The target is nitrogen regulatory protein P-II.

Target sequence: MKKIEAIIKPFKLDEVKEALQEVGLQGITVTEAKGFGRQKGHTELYRGAEYVVDFLPKVKVEVVLADENAEAVIEAIRNAAQTGRIGDGKIFVSNVEEVIRIRTGETGLDAI

Starting binder sequence: SEIREEAERIIGYEPADEPPTLEKVESIIRIVESANSGDGDDSADFSEEYLAALRRLRDLLAAEQ

Folding the sequences together gives this model.
Amino acid sequence: MKKIEAIIKPFKLDEVKEALQEVGLQGITVTEAKGFGRQKGHTELYRGAEYVVDFLPKVKVEVVLADENAEAVIEAIRNAAQTGRIGDGKIFVSNVEEVIRIRTGETGLDAI
Amino acid sequence: SEIREEAERIIGYEPADEPPTLEKVESIIRIVESANSGDGDDSADFSEEYLAALRRLRDLLAAEQ
């Protein structure tokens, strides 16, 4: 089993969700995230200096699936999320040794 | 413009992108609200501050018409 974690620009969230629905995925996890970067303070120009720490808005989309489906889902996310510019984000793919549905105790593919 | 600046800050829009539309922002809001409600499978929290920011961007776009 694979876990896919995609860090994407928030304005691509609708396109990514639609692409995942088209490949038959249900039940994704979506969370607010903050990308790498400087956080830029508002200007309230404090003594003529701007607080120059800026963090970029990001969203994390997370799904677990069978190994056989991972390549197609990765491409669907990548194609839907990309603009070709810096900050498009990243997709992390990891192995999942076990999934356990808390409600039923089901394991493995039956639990995803 | 104020809309572009808010879109950049809230949803990561860039000047080279097509301008944000009301429909697109509403679609993003629906996805985020559904995730916050915990409907269906897994869901995760979005802060009330982020939801409020999305709604302000929606309102700015609606008012431009």

All structures and binding effects described here were predicted by computation, not measured in a laboratory.

The first design made the edit E5->R in the binder's first helix, and was predicted to be neutral. Neither side chain held a steady contact with the target, which probably explains why reversing the charge mattered little. New contacts elsewhere, with target T29 and F36, brought no net benefit, and the starting design remained the parent sequence.

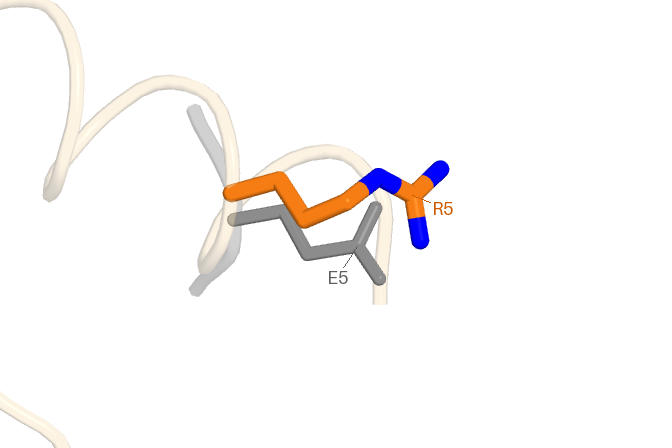
E5->R, with the old side chain gray and the new one orange; target residues, blue in these close-ups, are too distant to appear here. Here and below, any dashes link polar atoms that lie close in one sampled model; the description keeps to bonds found in a majority of the models.

With Y50->M in the third helix, predicted affinity fell. Methionine still lay against target E32, as tyrosine had, but binder I11 lost its contacts with target P10 and F11. The broad ring may have helped seat the binder in a way a flexible chain could not. Y50 was retained.

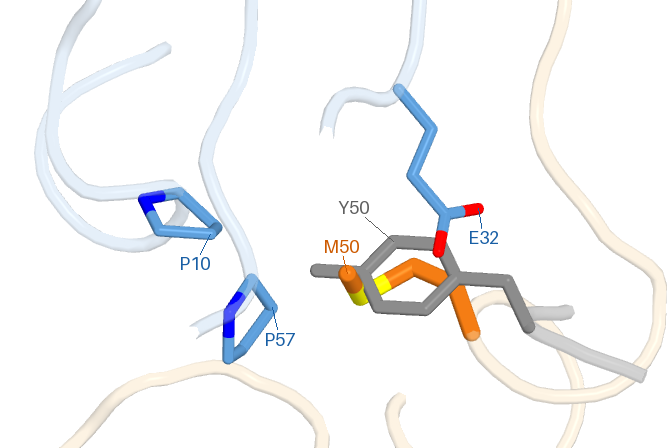
Y50->M with target P10, E32 and P57.

The loop edit E14->I was predicted to be deleterious. Glutamate had formed salt bridges with target K9 and R85, whereas isoleucine only grazed K9. A hydrocarbon side chain offered nothing to these positive charges, a likely reason for the loss, and the edit was dropped.

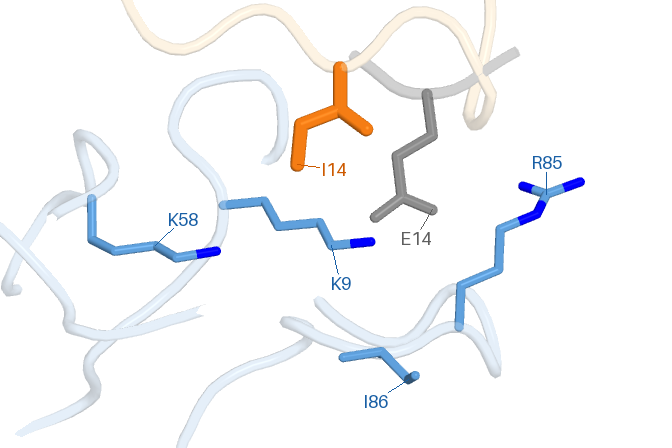
E14->I with target K9, K58, R85 and I86.

R9->Y, in the first helix, left predicted affinity about level. Arginine had just brushed target P57, while tyrosine rested against target F55, and binder D39 gained a salt bridge with target R103. The added contacts did not amount to an improvement, so the parent sequence stood.

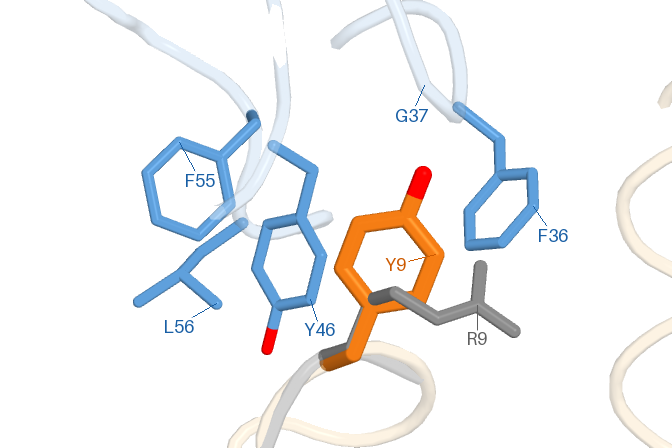
R9->Y with target F36, G37, Y46, F55 and L56.

The design carrying F46->Y was expected to be a weaker binder. From its loop, phenylalanine had packed against target V30, T31, E32 and V59; tyrosine kept all but T31. Its added hydroxyl may have been hard to accommodate on this partly nonpolar strand surface. F46 stayed.

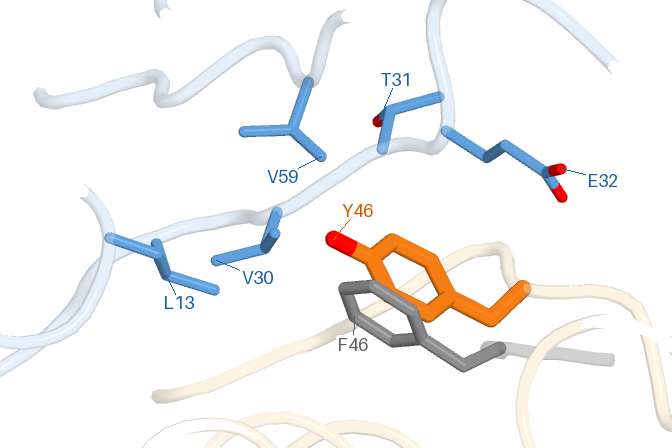
F46->Y with target L13, V30, T31, E32 and V59.

E8->K and S27->R were made together, and predicted affinity rose. In the second helix, serine had hardly reached target D14, but the longer, positive arginine formed a salt bridge with it. In the first helix, lysine lightly touched target L56 and P57, where glutamate had only skimmed P57. The salt bridge was a plausible contributor, although neither edit was tested alone. Both entered the parent sequence.

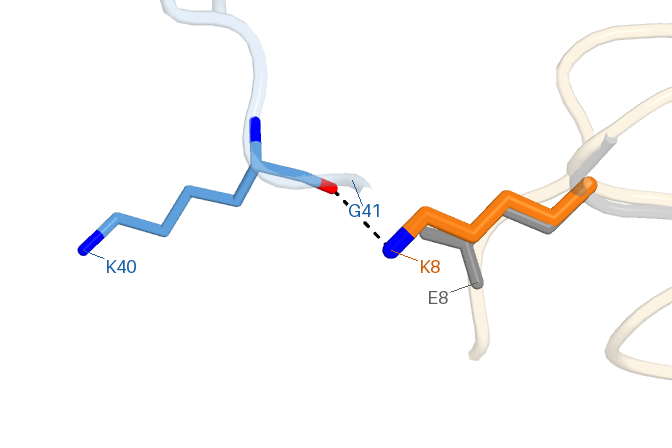
E8->K with target K40 and G41.

F46->Y was then made in this new background, where it was predicted to be strongly deleterious. The ring's packing against target V30, T31, E32 and V59 dwindled to a faint touch on E32. This reinforced the inference that the site suited a ring without a polar tip, and the edit was discarded.

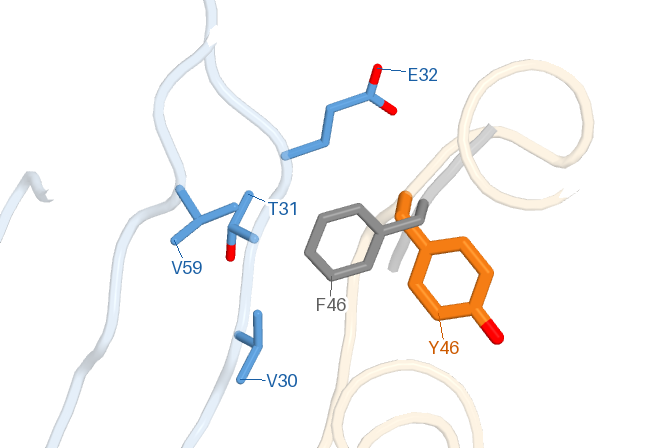
F46->Y with target V30, T31, E32 and V59.

For the loop edit P20->F, predicted affinity fell sharply. Proline had only grazed target F11, and phenylalanine found no steady contact. Binder E14 lost its salt bridges with target K9 and R85, while binder E18 came near the like charge of target E15. Proline restricts the backbone and may have held this loop in shape; it was kept.

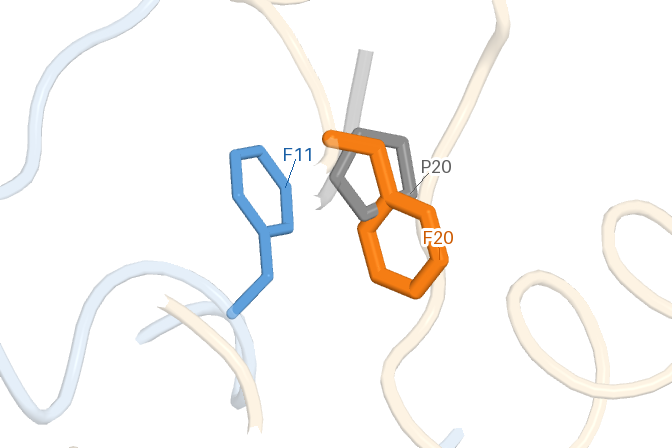
P20->F with target F11.

I11->M, in the first helix, was predicted to be beneficial. Methionine preserved both the packing against target F11 and the backbone hydrogen bond to it. However, isoleucine's contact with target P10 disappeared, as did the salt bridges of binder E14, so the contacts did not explain the gain. M11 joined the parent sequence.

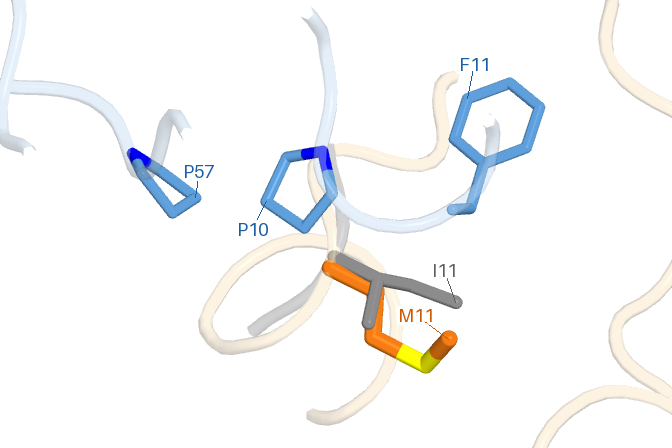
I11->M with target P10, F11 and P57.

Combining D17->E with Y50->Q gave a design expected to be a much weaker binder. Aspartate had lain against target F11 and paired with target R85, and tyrosine had packed against target E32. The new complex could not be modelled reliably, so neither its contacts nor each edit's share of the loss could be determined. Neither was kept.

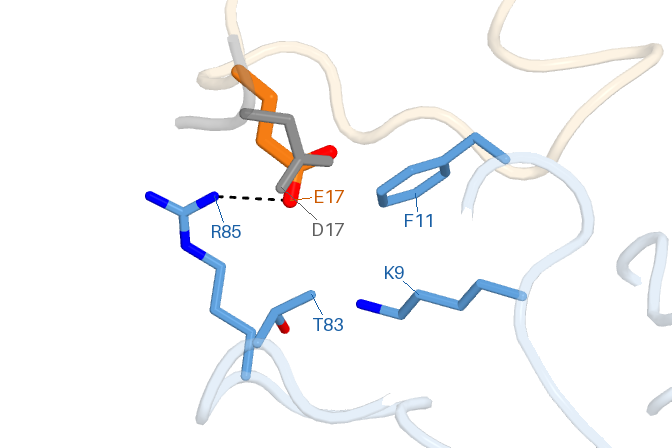
D17->E with target K9, F11, T83 and R85.

With the loop edit Y13->L, predicted affinity dropped steeply. Tyrosine had packed against target F11, which the smaller leucine scarcely reached, suggesting that a broad aromatic partner mattered here. Binder D45 also lost a backbone hydrogen bond with target E32. A restored salt bridge between binder E14 and target K9 did not compensate, and Y13 remained.

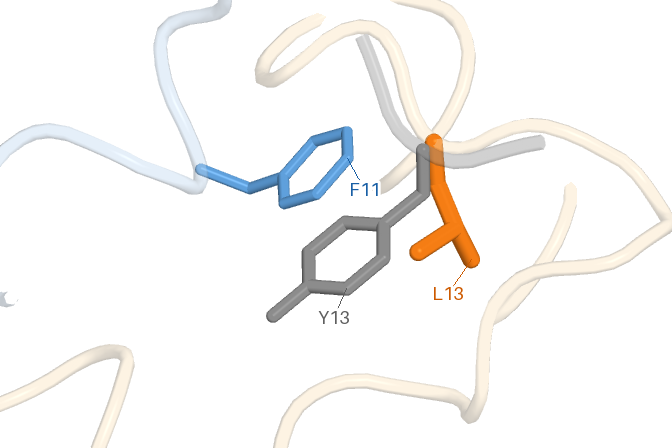
Y13->L with target F11.

The design with A44->G, in the binder's short strand, was expected to be a stronger binder. Alanine had brushed target V30; glycine brushed both V30 and T31, while binder D45 lost its backbone hydrogen bond with target E32. These changes did not account for the gain, though removing the methyl group may have let the backbone settle against the target's strand. G44 was carried forward.

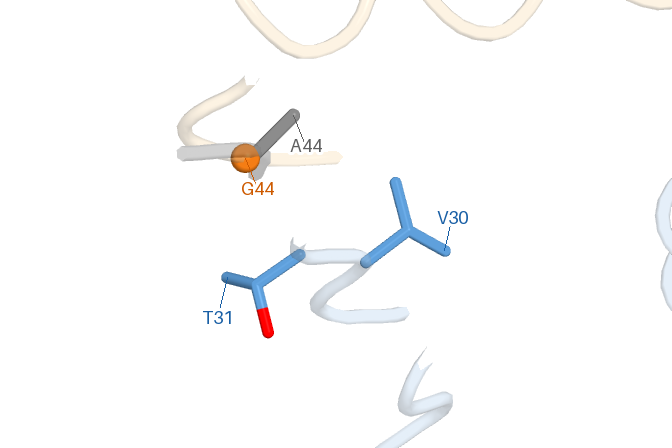
A44->G with target V30 and T31.

The loop edit D42->W was predicted to be neutral. Aspartate had made a salt bridge with target K17 and a hydrogen bond to the backbone of target I28. Tryptophan instead packed against target L13, V16, K17, L20, I28, V30 and V61, while binder D41 and S43 lost contacts with target Q26 and T29. Nonpolar burial apparently just offset the lost polar interactions, and the parent sequence kept D42.

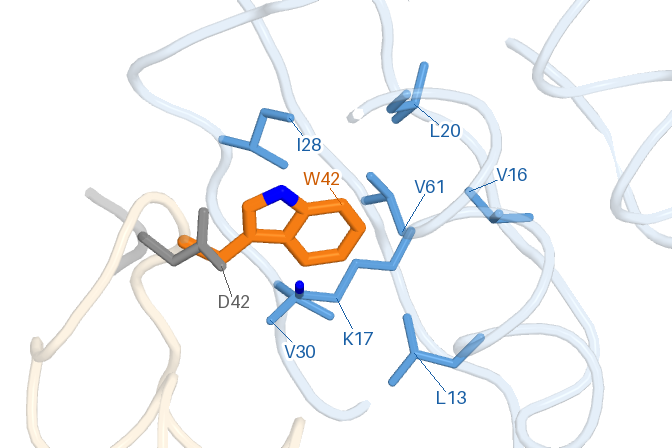
D42->W with target L13, V16, K17, L20, I28, V30 and V61.

After K24->N in the second helix, predicted affinity fell. Lysine had packed against target F11 and D14, hydrogen-bonded to the F11 backbone, and formed salt bridges with target D14 and E15. Asparagine made only glancing contact with F11 and D14, presumably lacking both the reach and the charge for this acidic patch. K24 was retained.

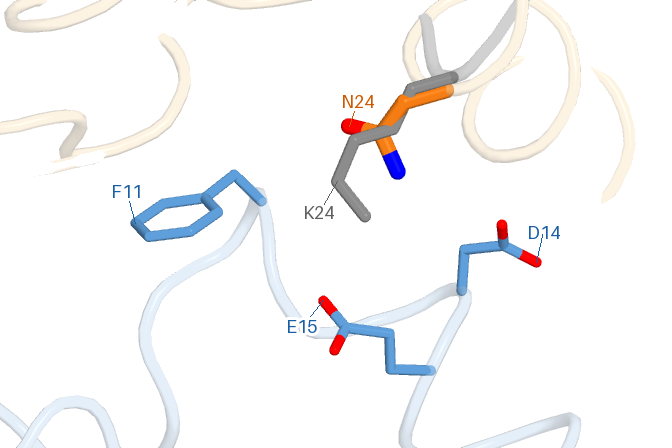
K24->N with target F11, D14 and E15.

Y50->D was predicted to be highly deleterious. Where tyrosine had packed against target E32, aspartate placed a negative charge beside it. The binder shifted, and its K8, A16 and D17 lost their packing against target L56, R85 and F11, respectively. Repulsion probably added to the cost of removing the ring, and the edit was dropped.

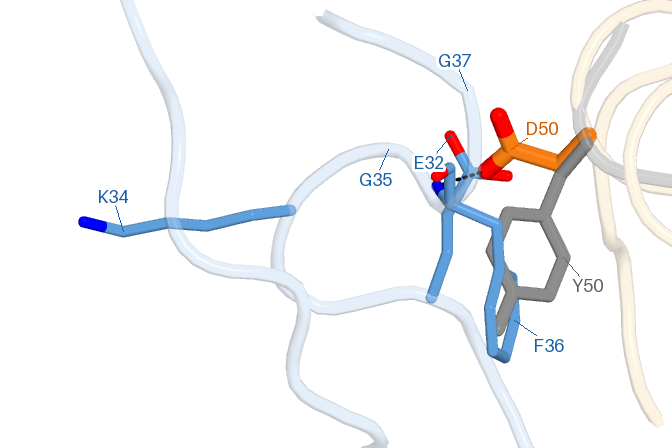
Y50->D, with the old binder laid onto the new pose, and target E32, K34, G35, F36 and G37.

F46->E produced a design expected to bind far more weakly. No dependable bound arrangement emerged, so glutamate's contacts were unknown. Phenylalanine had covered target V30, T31, E32 and V59, and an acid would probably be a poor match for both the valines and the negative E32. The parent sequence was unchanged.

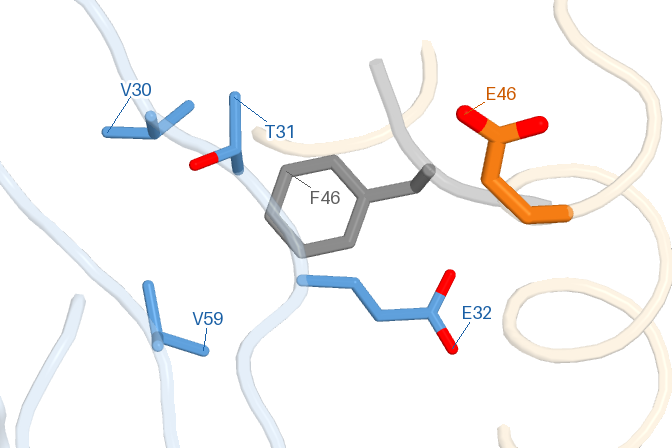
F46->E, laid onto the earlier design's pose, with target V30, T31, E32 and V59.

When M11->F and F46->R were combined, predicted affinity fell greatly. The binder's placement was too uncertain to show what replaced methionine's contacts with target F11 or phenylalanine's with the target strands. The loss fitted the earlier sensitivity of binder position 46, but the two edits could not be separated, and both were discarded.

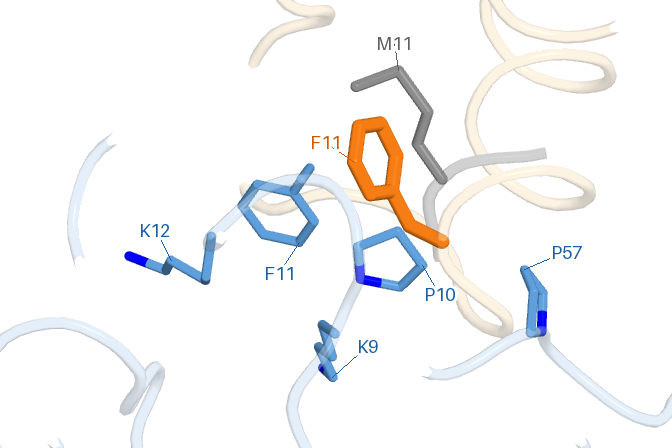
M11->F, laid onto the earlier design's pose, with target K9, P10, F11, K12 and P57.

The pair R9->E and G44->P was predicted to be deleterious. Glutamate grazed target H42 and P57, much as arginine had grazed P57, while proline lost glycine's light contact with target V30 and T31. Binder E14 gained a hydrogen bond to target Q39, but binder K8, D41 and D42 lost contacts with target L56, Q26 and K17. Proline may have distorted the short strand, though its effect was not isolated. Neither edit was kept.

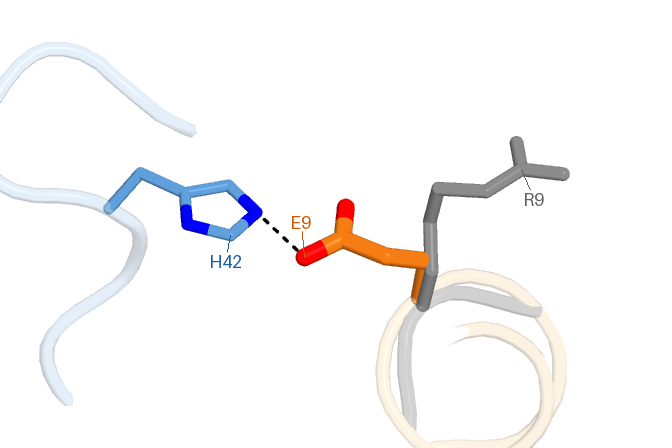
R9->E with target H42.

The best design overall carried E8->K, I11->M, S27->R and A44->G. It was expected to be a much stronger binder than the starting design, and its interface was modelled with confidence.

Final binder sequence: SEIREEAKRIMGYEPADEPPTLEKVERIIRIVESANSGDGDDSGDFSEEYLAALRRLRDLLAAEQ

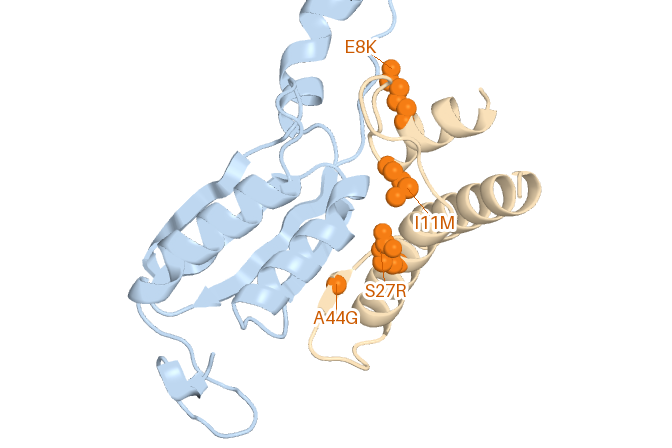
The final complex, with the target pale blue, the binder pale orange and side chains that differ from the start shown as orange spheres.

The predictions favored a binder that surrounded target F11, using methionine over isoleucine at position 11 and aromatic tyrosine over leucine at 13. Binder I28 and I31 extended the packing along target F11, L13, D14 and K17. Long, positive side chains at binder positions 24 and 27 complemented target D14, with K24 also reaching E15. Binder D17 paired with target R85, and glutamate did better than isoleucine at binder position 14, although its salt bridges were absent from the final design.

Along the target's strands, the predictions favored phenylalanine at binder position 46, against V30, T31, E32 and V59, and tyrosine at 50, against E32. Glycine was preferred to alanine at 44, between binder S43 and D45, whose backbones hydrogen-bonded to target I28 and V30. Binder position 42 accepted either aspartate or tryptophan, and positions 5 and 9 tolerated the single edits tried. The changes to avoid, by these predictions, were a hydroxyl or charge at 46, loss of the ring at 50 (especially to an acid), a short neutral side chain at 24, and phenylalanine in place of the loop proline at 20.